Side-chain edits in a minibinder for an MPN domain-containing protein

The target is an MPN domain-containing protein from Gammaproteobacteria.

Target sequence: MTQIISIPRTLANRLLTLAQLTPDTEVCGLISNNTEDKYQVYPVNNIANNAHSIFEMDPQQQINAFKLIREKQQTLFAIYHSHPDSDATPSAKDLHDAAYKDTLNIIISLSTEGVLDMRAYFYQQDKIEAVDLIIE

Starting binder sequence: MTKKEKEKKEMIEKLHKLAKRLFEFHLRLLRRKYKGKLNSKEYKKDVEELREEMIREFKEDIRNVLAQ

Folding the sequences together gives this model.
């Protein structure tokens, strides 16, 4: 049975805009929420040497984001990143290097000629579970 | 045209392109939701609400750029 996750249109627009503003590299970051469906996005630098095709989140900025999430009394909702030239499916490297197993991962694709897509996955144990992402 | 006016024009063009792509993304999702029912009143209402929301957001972005 496919999990269904709903996010507000404002969150989707924020993520799609972040990706579009930096179309030549993989953008990445953290998203937190609370029980009232209040979401916060924490963009972090991609420090990968090949940032067009790979993302590696800056470790200090990750730590700083978790401090802010705790201070706002929120929890981690998802990790996001973008694919400038590929579809919105996890690569082998995305899965191998995922720092937060058992976490929702949102992938934005700019695909060829800027057609936008957004998909979500749980990376649980050694499995990828595609999520039915609903934008309301 | 001054340097500042040129920068504002370029930002507005960028914002317009971004807004158009966001609208197209959400419209594709609506078309999947209403597959086979694209002539329905419900679909047309949801498309119009989406359009109005996107225009409102774009106008607010433009207003903010012009106020700089």
């Amino acid at each position: 049975m496919t999990q269904i996750i709903s996010i507000p249109r404002t969150l989707a627009n924020r993520l799609l805009t972040l990706a579009q503003l930096t179309p030549d590299t993989e953008v990445c970051g953290l998203i937190s929420n609370n029980t009232e469906d209040k979401y916060q996005v924490y963009p972090v630098n991609n420090i990968a040497n090949n940032a067009h095709s790979i993302f590696e989140m800056d470790p200090q900025q990750q730590i700083n984001a978790f401090k802010l999430i705790r201070e706002k009394q929120q929890t981690l909702f998802a990790i996001y990143h973008s694919h400038p030239d590929s579809d919105a499916t996890p690569s082998a490297k995305d899965l191998h290097d995922a720092a937060y197993k058992d976490t929702l991962n949102i992938i934005i694709s700019l695909s060829t000629e800027g057609v936008l897509d957004m998909r979500a996955y749980f990376y649980q144990q050694d499995k990828i579970e595609a999520v039915d992402l609903i934008i309301e | 045209m001054t340097k500042k006016e040129k920068e504002k024009k370029e930002m507005i063009e960028k914002l317009h392109k971004l807004a158009k792509r966001l609208f197209e993304f959400h419209l594709r999702l609506l078309r999947r939701k209403y597959k086979g029912k694209l002539n329905s009143k419900e679909y047309k209402k949801d498309v119009e609400e989406l359009r109005e929301e996107m225009i409102r957001e774009f106008k607010e972005d433009i207003r903010n750029v012009l106020a700089q």

All structures and binding effects here are computed estimates, and it would take experiments to confirm them.

The first trial edits the binder with Arg21→Ser/His26→Gln. Versus the starting design, which is the running best for now, the variant is predicted to be a far weaker binder. Originally, Arg21 rests against the target's Gln20, while His26 lies against its Arg9 and hydrogen bonds to its Asn13. The variant has no reliable placement on the target, so there are no new contacts to compare and the loss cannot be assigned to either edit.

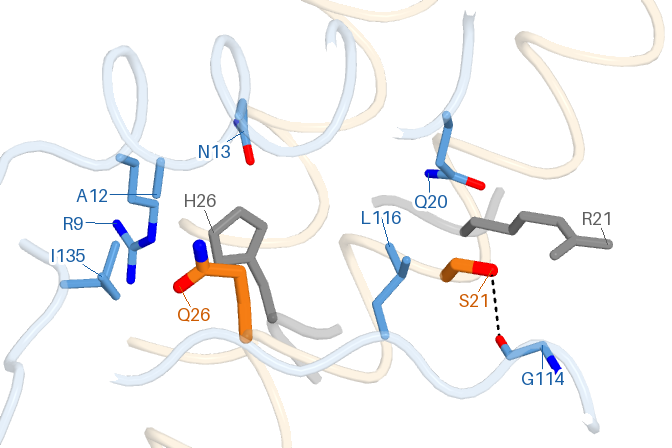
Arg21→Ser/His26→Gln near target Arg9, Asn13 and Gln20, with old side chains in gray, new ones in orange and target residues in blue. Dashes in these pictures mark polar contacts in a single prediction; the text counts only contacts that most of the models share.

The second trial is His26→Gln/Arg28→Val, and the predicted outcome for engagement of the target is a large loss. Besides replacing the histidine, it removes an arginine that hydrogen bonds to the backbone of target Leu116, something a valine side chain cannot do. Again no dependable complex emerges. The shared Gln26 is a suspect, though neither trial isolates it.

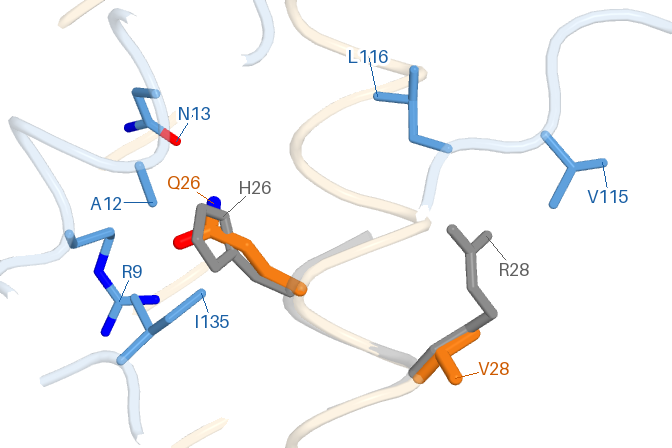
His26→Gln/Arg28→Val, overlaid on the earlier design's pose, with target Arg9, Asn13 and Leu116.

Next comes Glu57→Thr, and the computed verdict is that it is inconsequential. Glu57, on the binder's second helix, only grazes target Asn13 in this design, and threonine makes no lasting contact. There seems to be little to lose, and the starting design stays in place.

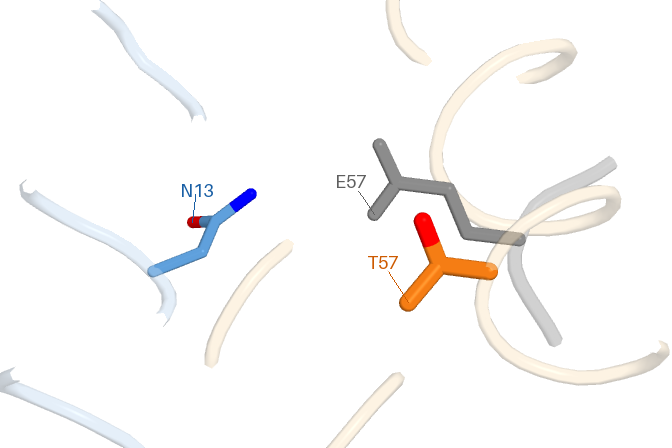
Glu57→Thr beside target Asn13.

If His26→Ser goes ahead, the running best is expected to remain the better binder by a wide margin. This edit alone leaves the binder without a trustworthy pose, so position 26 on the first helix matters in its own right. Serine is probably too short to lie against target Arg9 and reach target Asn13 as histidine does.

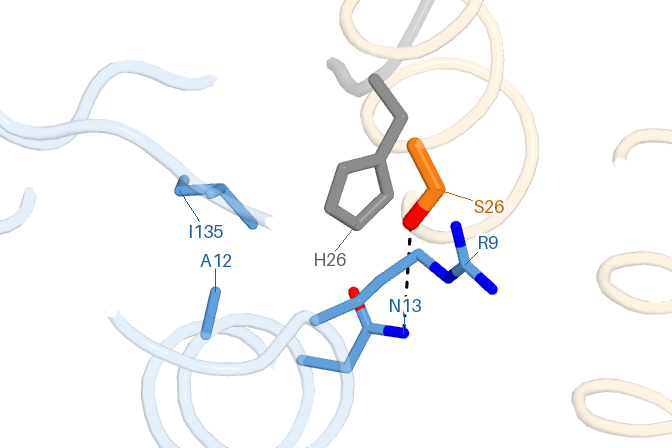
His26→Ser with target Arg9, Ala12, Asn13 and Ile135.

With Leu22→Thr in the binder, the prediction is a better binder than the running best. Leucine sits against target Asn13 and Leu16, and threonine trades those contacts for a hydrogen bond to target Gln20. Nearby, binder Lys14 gains a hydrogen bond to the backbone of target Leu21, and binder Arg21 moves from target Gln20 to Leu116. A small side chain with a hydroxyl plausibly suits the glutamine's amide, although the neighboring adjustments may contribute too. Thr22 is carried forward.

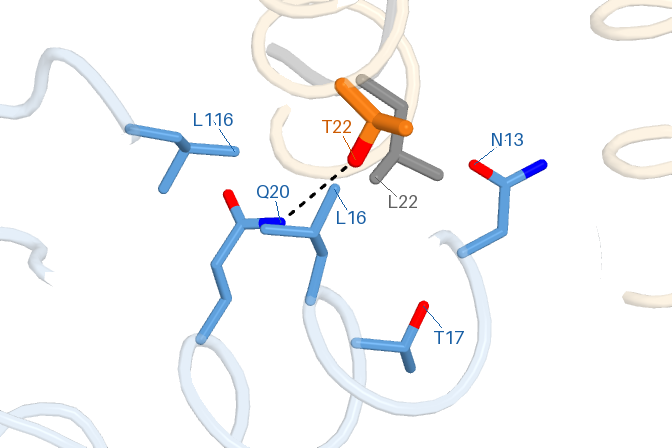
Leu22→Thr among target Asn13, Leu16, Thr17 and Gln20.

Versus this new running best, the Leu50→Glu/Glu57→Asn variant is predicted to bind far more weakly. Leu50 leans on target Arg9, and its replacement forms a salt bridge there. Glu57, which by now touches and hydrogen bonds to target Asn13, becomes a shorter residue that hardly reaches it. Neither the salt bridge nor a new contact between binder Leu18 and target Thr17 rescues the variant. The cost could lie in the lost hydrogen bond, in placing another negative charge near binder Glu53, or in both.

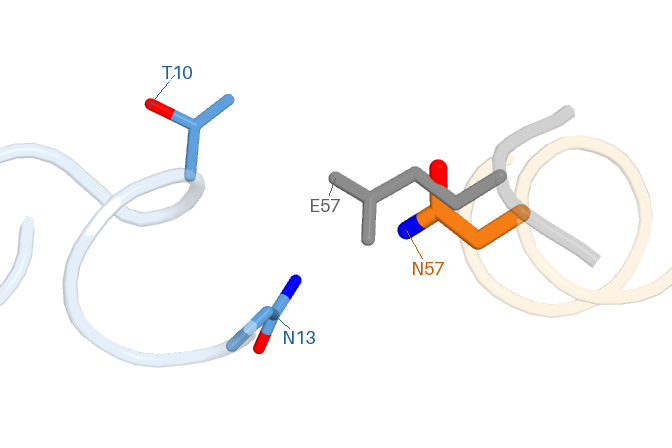
Glu57→Asn with target Thr10 and Asn13.

For Phe25→Asp, the modelled outcome is a large loss of binding. The phenylalanine, on the first helix, nestles against target Leu16, Leu116, Asp117, Met118 and Ile135. With aspartate the binder adopts a different pose, in which the new residue touches target Ile134 and hydrogen bonds to the backbone of Ile135. A small, charged side chain is presumably a poor substitute for an aromatic ring on this mostly hydrophobic patch.

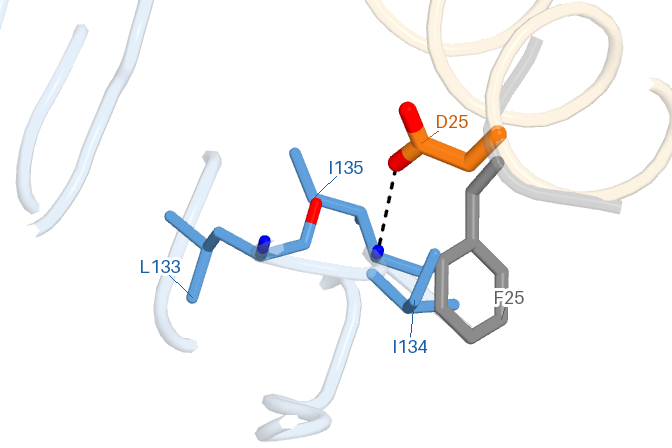
Phe25→Asp, with the old binder overlaid on the new pose, beside target Leu133, Ile134 and Ile135.

The next trial is Leu18→Ile/Met54→Leu, and the computed verdict is beneficial. Leu18 contacts target Gln20 and Leu21, and isoleucine keeps both while adding Thr17. At binder position 54, methionine and leucine alike only brush target Asn13. The visible change is at position 18, where a side chain that branches closer to the backbone may fit the target helix more snugly, but the paired edits cannot be credited separately. Both join the running best.

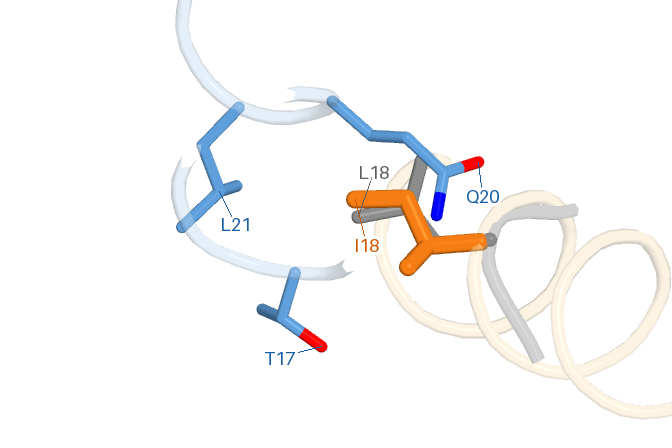
Leu18→Ile against target Thr17, Gln20 and Leu21.

If Ile18→Val is made, the running best is expected to be matched as a binder. The smaller valine keeps target Thr17 and Gln20 but lets go of Leu21, as does binder Lys14. Meanwhile binder Leu15 picks up that leucine, and binder Arg21 hydrogen bonds to the backbone of target Gly114. These gains and losses may roughly cancel, and Ile18 stays.

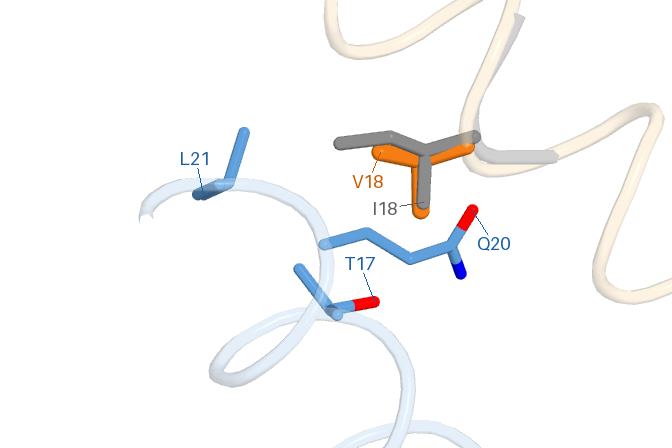
Ile18→Val facing target Thr17, Gln20 and Leu21.

Lys14→Leu in the binder is predicted to be on par with the running best. Lysine both touches target Leu21 and hydrogen bonds to its backbone, whereas leucine keeps only the packing. That hydrogen bond may be worth little, or the more hydrophobic contact may make up for it. The edit is not kept.

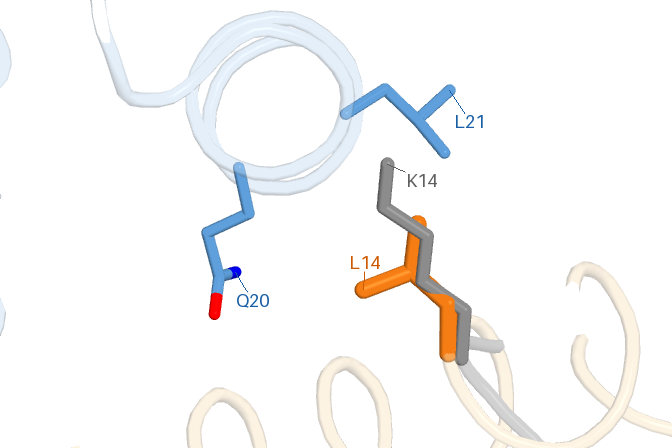
Lys14→Leu near target Gln20 and Leu21.

Compared with the running best, Phe25→Ile/Leu54→Thr is modelled as much the weaker binder. Phe25 covers the hydrophobic patch around target Leu16 and Met118, while Leu54 only skims target Asn13, and with both replaced the binder cannot be placed with confidence. Losing the ring is the likelier cause, which would mean that hydrophobicity alone is not enough at position 25, but the threonine may share the blame.

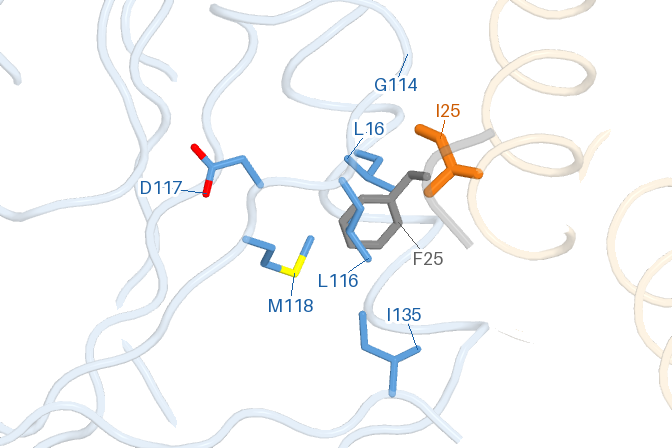
Phe25→Ile with target Leu16, Leu116, Met118 and Ile135.

The predicted outcome of Thr22→Tyr is a large loss in engagement of the target. Threonine hydrogen bonds to target Gln20, while the tyrosine variant yields no reliable pose. Both residues carry a hydroxyl, but tyrosine holds it at the far end of a bulky ring. Since leucine is accommodated here and threonine does better, limited room is a reasonable explanation.

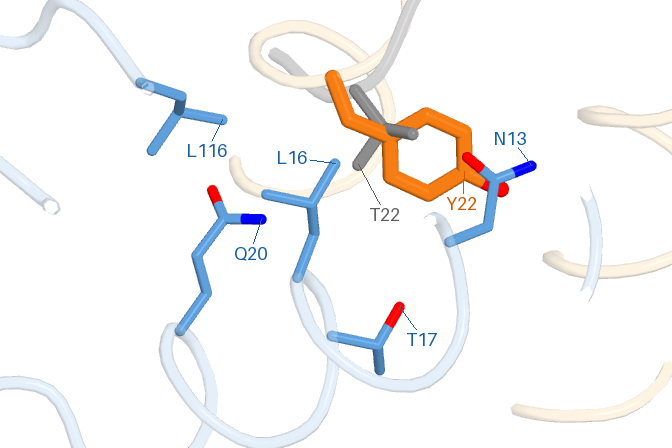
Thr22→Tyr with target Asn13, Leu16, Thr17 and Gln20.

For Ile18→Met/Glu53→Met, the computed verdict is no real change. Met18 touches target Thr17, Gln20 and Leu21 just as isoleucine does. Met53 still lies along target Arg9 but cannot form the salt bridge that glutamate makes. Unless the edits offset each other, this suggests that the charge pairing is dispensable. Neither is carried forward.

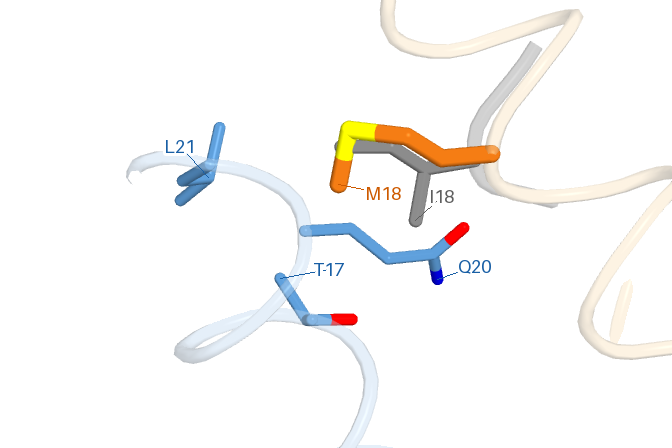
Ile18→Met beside target Thr17, Gln20 and Leu21.

If His26→Asn/Glu57→Val goes ahead, the running best is predicted to stay the better binder. Asparagine preserves the histidine's contact with target Arg9 and its hydrogen bond to Asn13, which may be why this loss is milder than in the variants with serine or glutamine. Valine, however, gives up Glu57's hold on target Asn13. Binder Thr22 gains a contact with that residue, and binder Glu53 stops packing against target Arg9. Either edit could be responsible for the decline.

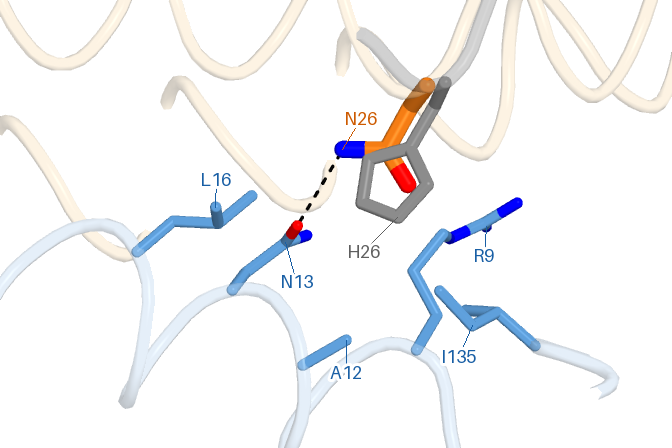
His26→Asn among target Arg9, Asn13, Leu16 and Ile135.

With Phe25→Arg/Leu50→Met, the prediction is a far poorer binder than the running best. The edits replace the ring on the target's hydrophobic patch and the leucine beside target Arg9, and no convincing complex results. Arginine has size but also a charge that is costly to bury. That reading fits the other replacements of Phe25, although the methionine's part is unknown.

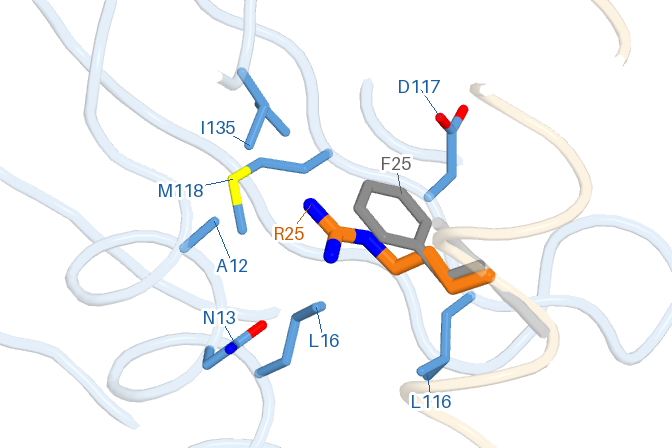
Phe25→Arg, overlaid on the earlier design's pose, with target Leu16, Leu116, Met118 and Ile135.

Versus the running best, the Ala19→Tyr/Leu50→Val variant is predicted to be the stronger binder. Ala19 has no consistent contact with the target, whereas tyrosine lightly brushes its Arg14 and Thr17. Val50 rests on target Arg9 as leucine does. Elsewhere, binder Arg21 gains a hydrogen bond to the backbone of target Gly114, and binder Glu53 and Leu54 settle against target Thr10 and Asn13, respectively. The edited residues' own contacts explain little, so the gain may come from a subtle reseating of both helices. Both edits are kept.

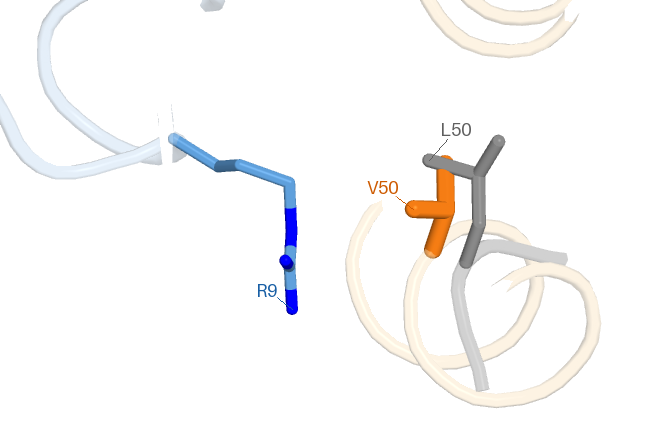
Leu50→Val next to target Arg9.

That variant is the best design overall. It carries Leu18→Ile/Ala19→Tyr/Leu22→Thr/Leu50→Val/Met54→Leu, has a confidently modelled interface, and is predicted to bind far better than the starting design.

Final binder sequence: MTKKEKEKKEMIEKLHKIYKRTFEFHLRLLRRKYKGKLNSKEYKKDVEEVREELIREFKEDIRNVLAQ

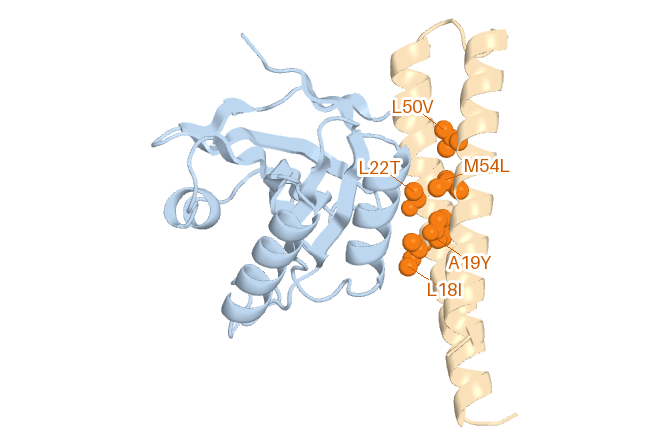
The whole final complex, with the target in pale blue, the binder in pale orange and the side chains that differ from the start as orange spheres.

For this target, the predictions favor a binder anchored by Phe25 and His26 on its first helix. The phenylalanine covers the hydrophobic patch of target Leu16, Leu116, Met118 and Ile135, and the histidine spans target Arg9 and Asn13. A turn away, binder position 22 does best with a small threonine that hydrogen bonds to target Gln20. Binder position 18 is more forgiving, with hydrophobic isoleucine, valine and methionine appearing in comparable designs, and position 14 accepts lysine or leucine. Binder Arg21 and Arg28 hydrogen bond to the backbone of the target's loop at Gly114 and Leu116, though neither arginine is tested alone.

On the second helix, the favored design sets Val50 and Glu53 against target Arg9, Leu54 and Glu57 against target Asn13, and Asp61 in a salt bridge with target Arg14. The clearest things to avoid in the binder are aspartate at position 25, serine at 26 and tyrosine at 22. Paired edits also cast doubt on other replacements of Phe25 or His26, and on removing Glu57 once it hydrogen bonds to the target. A salt bridge to target Arg9 is no guarantee of better predicted binding, since one variant adds one and falls far behind while another drops one and holds level.